# Side-chain requirements of a nanobody directed at a VOC domain-containing protein

A surface built from β-strands and loops, with acidic and basic side chains set among aromatic ones, poses a problem of desolvation: a binder must compensate for the water it strips from each polar group it covers. Such a site, on a VOC domain-containing protein from Actinomycetes, was the target for a 114-residue nanobody (VHH).

Target sequence: MTIFSKTSDRPGAKMVIMSDEQFLSVTPYLRYPDGDAAVEWLIRVLGFGPARVSRDGDGHWYEGDIAVGSARIAIGGGLTRPRSGYLIIGVPDADAVYRRIRDAGVEVDEPQDKPYGPRTVSVTDPWGTTWDFWQGEADY

Starting nanobody: QVQLVESGGGLVQVGGSLRLSCVVSGSFGSFNIMGWYRQAPGKRREMVADIGRFGITKYAGSVKGRFTISRDNAKKTSYLQMNNVKPEDTGVYYCRLLSDPDYWGQGTQVTVSS

All structures were predicted, and all outcomes were computed from the modelled interfaces rather than measured. Residues are numbered sequentially along each chain, without an antibody numbering scheme. Each step made one or more swaps in the binder and was compared with the baseline, the best design up to that point.

## 1. F54Y and G55I

The double mutant F54Y/G55I was classified as strongly affinity-enhancing in the prediction. Whereas the starting design had no reliable placement on the target, CDR2 now settled against its strands. Binder Y54 lay against target T27, Y29, E63, D65 and A74, with a backbone hydrogen bond to E63 and a further hydrogen bond to D65. Binder I55 only grazed target E63.

A tyrosine hydroxyl can donate to a carboxylate, which phenylalanine cannot do, while replacing glycine may have stiffened the loop. Either could have contributed, and both swaps were carried forward as the baseline.

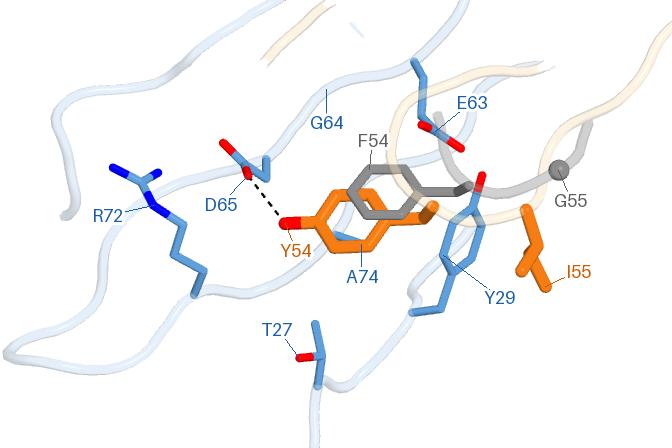
Binder F54Y and G55I near target Y29, E63 and D65, with old side chains in gray, new ones in orange and target residues in blue. Only one of the repeated predictions is pictured each time, with dashes for its possible hydrogen bonds; the text follows the consensus of the predictions, so the two can differ.

## 2. S30T, I51Y and Y54F

Relative to the baseline, S30T, I51Y and Y54F made the predicted interaction much weaker. Binder S30 had hydrogen-bonded to target R52, binder I51 had made a backbone hydrogen bond to target Y62, and binder Y54 had bonded to target D65. The variant could not be placed with confidence, so the loss could not be traced to any one of these.

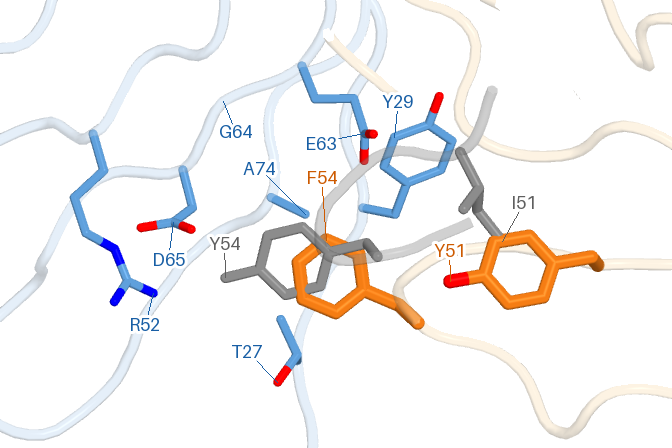
Binder Y54F and I51Y, with target Y29, R52, E63 and D65.

## 3. R53G and Y54I

R53G with Y54I was expected to weaken binding greatly. No dependable complex emerged. In the baseline, both binder residues made backbone hydrogen bonds to target E63. Glycine may have loosened that segment, and isoleucine offered neither the flat ring nor the hydroxyl of tyrosine.

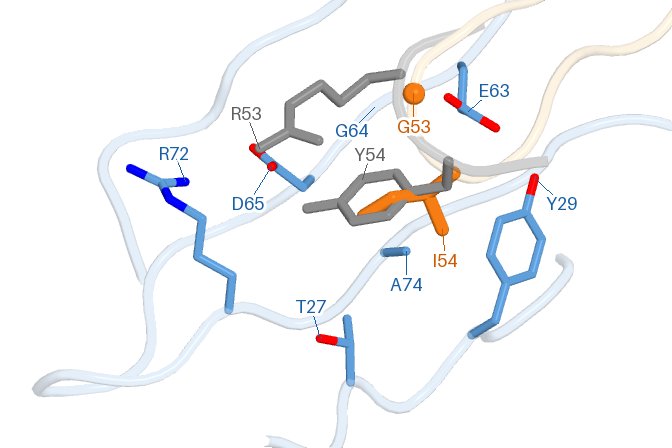
Binder Y54I and R53G laid onto the earlier design's pose, beside target Y29, E63 and D65.

## 4. G52A and Y54N

Predicted binding after G52A and Y54N was far worse than that of the baseline, and the binding mode became uncertain. Alanine added a methyl group where binder G52 had skimmed target Y62 and E63. Asparagine can form hydrogen bonds, but was probably too short to cover the patch that binder Y54 had occupied.

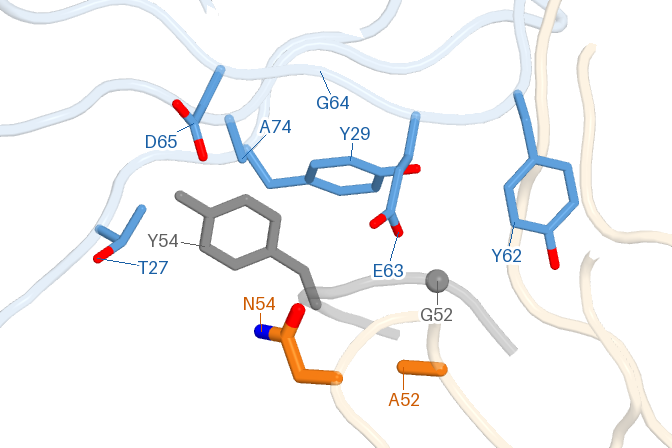
Binder Y54N and G52A, with target Y29, Y62, E63 and D65.

## 5. I56M

Carrying I56M, the binder formed a modelled interaction stronger than that of the baseline. Binder M56 retained the backbone hydrogen bonds and packing that I56 had made with target Y62 and E63, but gave up contact with target Y29. The contacts alone therefore did not explain the gain, although a flexible, unbranched side chain may have fitted this surface with less strain. M56 entered the baseline.

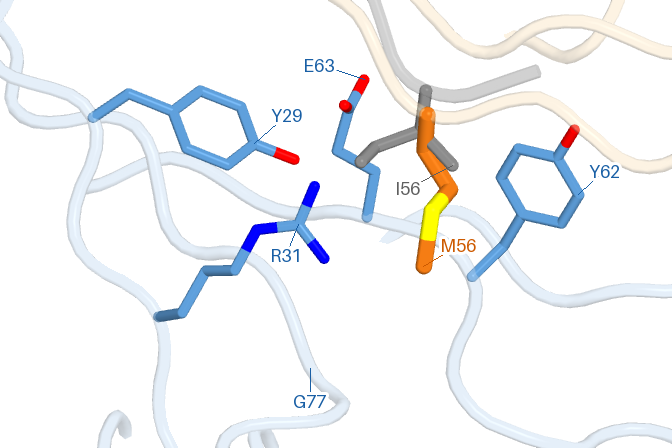
Binder I56M, with target Y29, Y62 and E63.

## 6. I51V, R53F and L98Y

The triple mutant I51V/R53F/L98Y was computed to be affinity-enhancing. Binder V51 only brushed target Y62, where I51 had made a backbone hydrogen bond, and binder F53 preserved the backbone bond to target E63. In CDR3, binder L98 had rested against target D56, whereas Y98 made only glancing contact with target G57. The hydrogen bond from binder S30 to target R52 also disappeared.

These changes, mostly losses, did not account for the improvement, and no single swap could be credited. All three were carried forward.

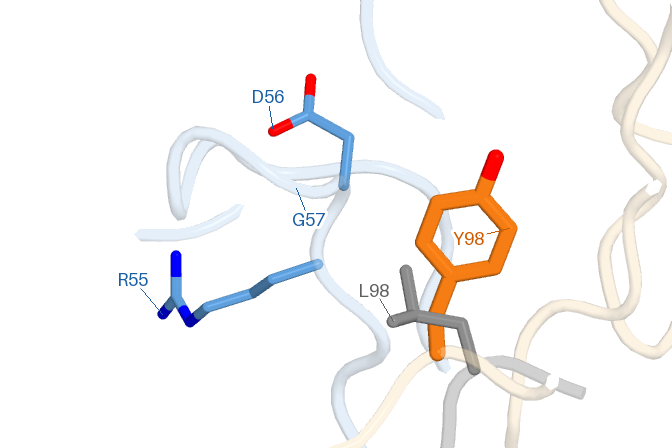
Binder L98Y, with target R55, D56 and G57.

## 7. G52R

Compared with the baseline, G52R made the modelled interaction far weaker and left no trustworthy pose. Binder G52 had only lightly touched target Y62 and E63, but it lay within the stretch of CDR2 that hydrogen-bonded to them. A long, charged side chain probably could not be accommodated at such close approach, even near an acidic partner. A residue with little contact can thus still be hard to replace.

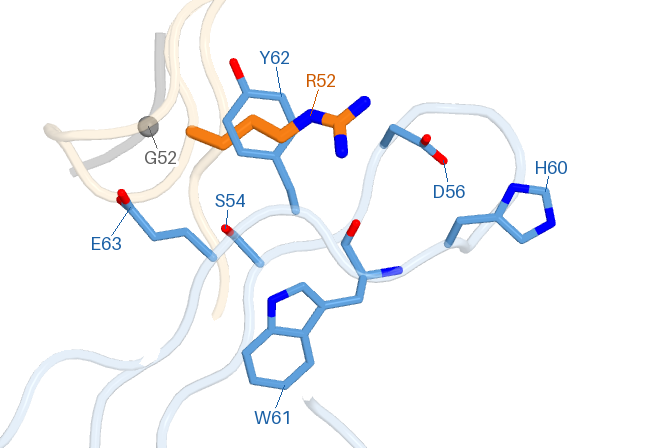
Binder G52R laid onto the earlier design's pose, near target S54, Y62 and E63.

## 8. G52R, Y54L and R96S

Together, G52R, Y54L and R96S were expected to weaken binding severely. The variant found no well-defined position on the target. Leucine removed the ring and hydroxyl of binder Y54, while binder R96 in CDR3 had made no persistent target contact. Since G52R alone had caused a large loss, little could be learned about the other two swaps.

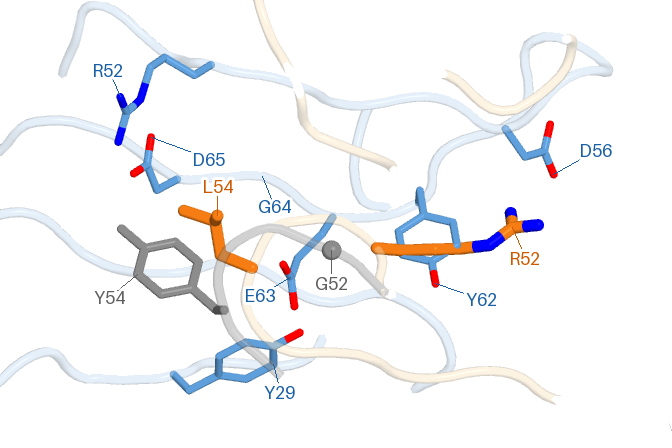
Binder Y54L and G52R laid onto the earlier design's pose, near target Y29, Y62, E63 and D65.

## 9. G52A

Computed binding after G52A was worse than that of the baseline. Binder A52 pressed against target Y62 and E63, which glycine had scarcely reached, and contacts shifted elsewhere. Binder K58 gained a backbone hydrogen bond to target Y62 while binder M56 lost its own, and binder I33 no longer lay against target R55. Even a methyl group appeared sufficient to disturb the seating of the loop, so glycine was retained.

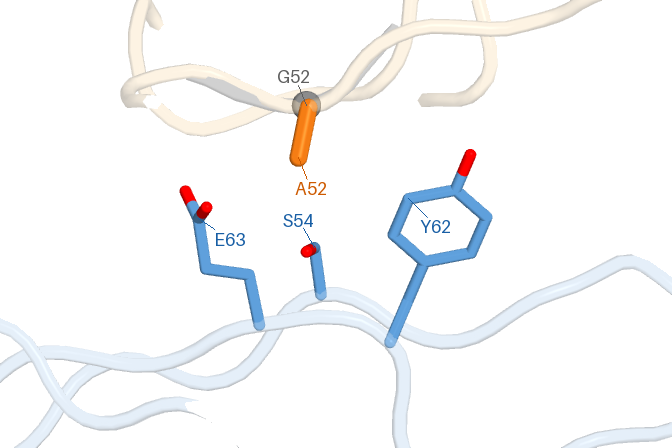
Binder G52A, with target S54, Y62 and E63.

## 10. D50E and Y54F

With D50E and Y54F, the binder formed a predicted interaction much weaker than that of the baseline. Binder E50 kept the packing and backbone hydrogen bond with target Y62, but lacked the additional hydrogen bond that D50 had made to it. Binder F54 stayed in the tyrosine's patch, yet lost the hydrogen bond to target D65 and contact with target T27. Binder F31 also lost contact with target D65.

Each of these conservative swaps removed a polar interaction, and their separate costs were not resolved.

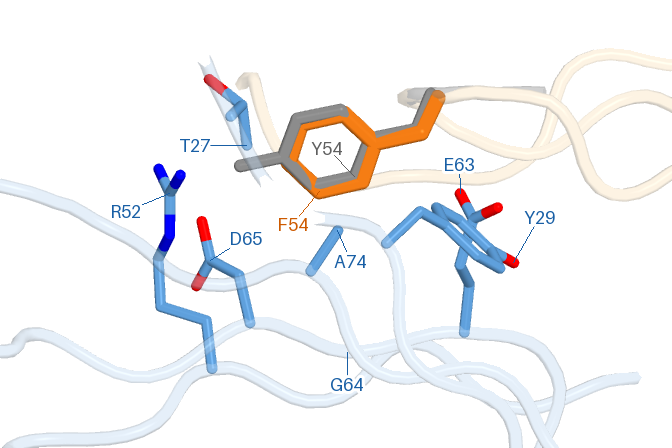
Binder Y54F, with target T27, Y29, E63 and D65.

## 11. V51M, G52Y and M56R

The mutant V51M/G52Y/M56R was classified by the prediction as strongly affinity-reducing. All three binder positions had bordered target Y62, and no credible arrangement of the complex remained. An aromatic ring in place of binder G52 was a plausible cause, given the results with alanine and arginine, though the longer side chain at 51 and the charge at 56 may also have mattered.

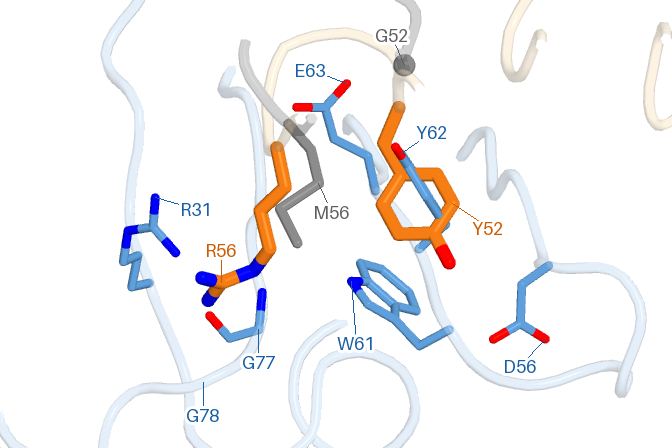
Binder M56R and G52Y laid onto the earlier design's pose, near target R31, Y62 and E63.

## 12. V51I, F53R and M56L

Relative to the baseline, V51I, F53R and M56L made the computed interaction weaker. The first two swaps restored earlier residues without altering their contacts: binder I51 grazed target Y62, and binder R53 kept the backbone bond to target E63. Binder L56 held the backbone bonds to both target residues but no longer packed against E63. That lost packing could have explained the decline, as could the partial reversal of step 6.

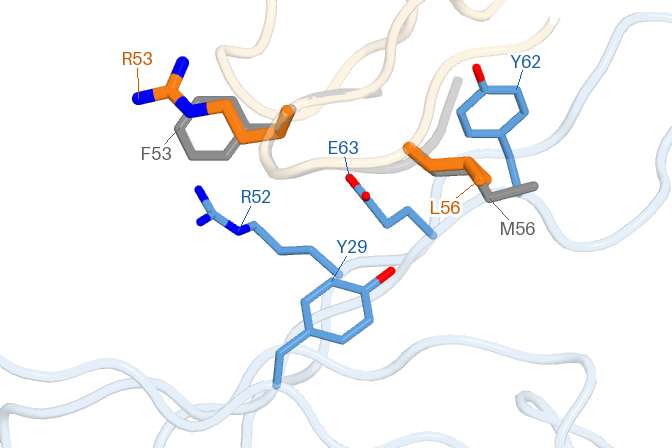
Binder M56L and F53R, with target Y29, R52, Y62 and E63.

## 13. G52T and Y54F

The pair G52T and Y54F was expected to weaken binding sharply. The variant's placement was unreliable. Threonine put a β-branched side chain where the binder closely approached target Y62 and E63, and phenylalanine removed the hydroxyl available to target D65. Both were plausible liabilities.

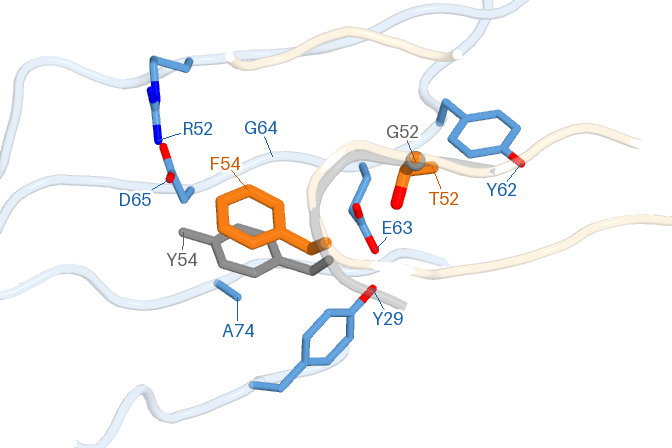
Binder Y54F and G52T laid onto the earlier design's pose, near target Y62, E63 and D65.

## 14. Y54D

Modelled binding after Y54D was far worse than that of the baseline, with no convincing complex formed. This single swap isolated the importance of binder position 54. Aspartate removed the ring that had lain against target T27, Y29 and A74. In the baseline pose it would also have set a negative charge beside target E63 and D65, probably adding repulsion to the loss of packing.

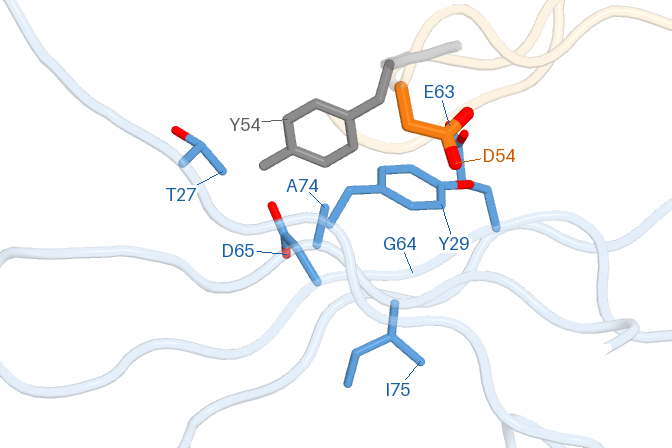
Binder Y54D laid onto the earlier design's pose, near target Y29, E63, D65 and A74.

## 15. V51I and Y54F

Carrying V51I and Y54F, the binder formed a predicted interaction far weaker than that of the baseline. Binder I51 regained a backbone hydrogen bond to target Y62. Binder F54 kept most of the ring contacts and the backbone bond to target E63, but again lost contact with target T27 and the hydrogen bond to target D65.

Because isoleucine at 51 had been tolerated in earlier baselines, the missing hydroxyl was the likelier cause, although this step did not isolate it. Covering a carboxylate without supplying a hydrogen-bond partner is generally costly.

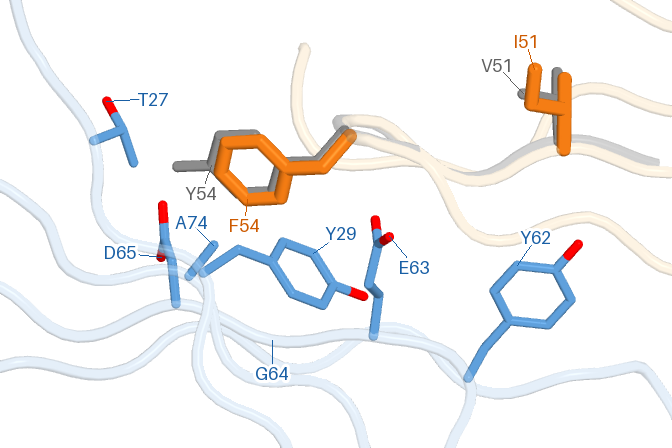
Binder Y54F and V51I, with target T27, Y62, E63 and D65.

## 16. F31T

The mutant F31T was predicted to be affinity-reducing. In CDR1, binder F31 had spanned two target strands, contacting R52, V53 and S54 on one and E63, G64 and D65 on the other. Binder T31 made only a backbone hydrogen bond to target S54. That bond apparently did not make up for the broad surface covered by the ring.

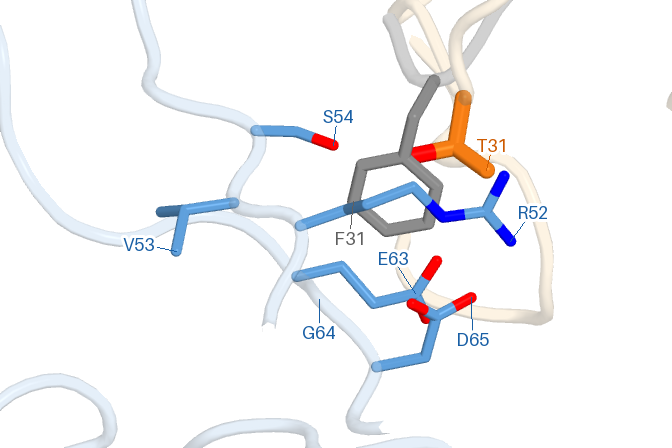
Binder F31T, with target R52, V53, S54, E63, G64 and D65.

## 17. Y54F and M56D

Against the baseline, Y54F and M56D made the predicted interaction much weaker, and the binder could no longer be positioned reliably. Besides removing the hydroxyl at binder position 54, the swaps put a carboxylate where binder M56 had lain against target Y62 and E63. Charge repulsion and lost nonpolar contact may both have contributed.

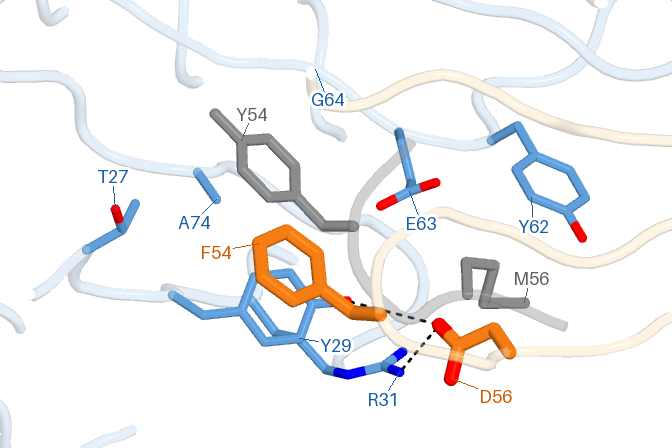
Binder Y54F and M56D, with target Y29, Y62, E63 and A74.

## The final design and what the target favored

The best design was that of step 6, which carried I51V, R53F, F54Y, G55I, I56M and L98Y. Its predicted binding was far better than that of the starting nanobody, and its interface was modelled with moderate confidence.

Final nanobody: QVQLVESGGGLVQVGGSLRLSCVVSGSFGSFNIMGWYRQAPGKRREMVADVGFYIMTKYAGSVKGRFTISRDNAKKTSYLQMNNVKPEDTGVYYCRLYSDPDYWGQGTQVTVSS

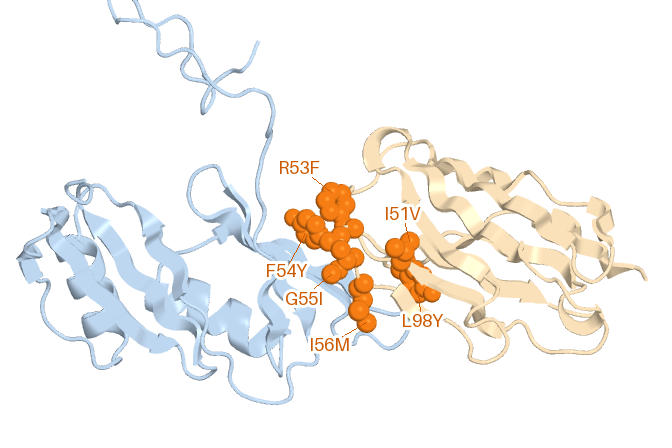
The final complex, with the target in pale blue, the binder in pale orange and side chains that differ from the start as orange spheres.

CDR2 carried most of the interface. Binder D50, F53, Y54, I55 and M56 made backbone hydrogen bonds to target Y62 or E63, and binder I55 also lay against target Y29. Binder K58 rested on target Y62 and formed a salt bridge with target D56, while binder I33 in CDR1 contacted target S54, R55 and Y62. Neither K58 nor I33 was varied, so their preferences remained untested.

In the binder, the predictions most clearly favored tyrosine at 54, offering both a ring and a hydrogen-bond donor for target D65, and glycine at 52, where there seemed to be little room for a side chain. They also favored a broad aromatic residue at 31 and a flexible, nonpolar methionine at 56. Support for binder D50, V51, F53, I55 and Y98 was less direct, coming only from combined swaps. The predictions argued against adding bulk at binder position 52, shrinking 31, removing the hydroxyl at 54, or placing an acidic side chain at 54 or 56 beside the target's carboxylates.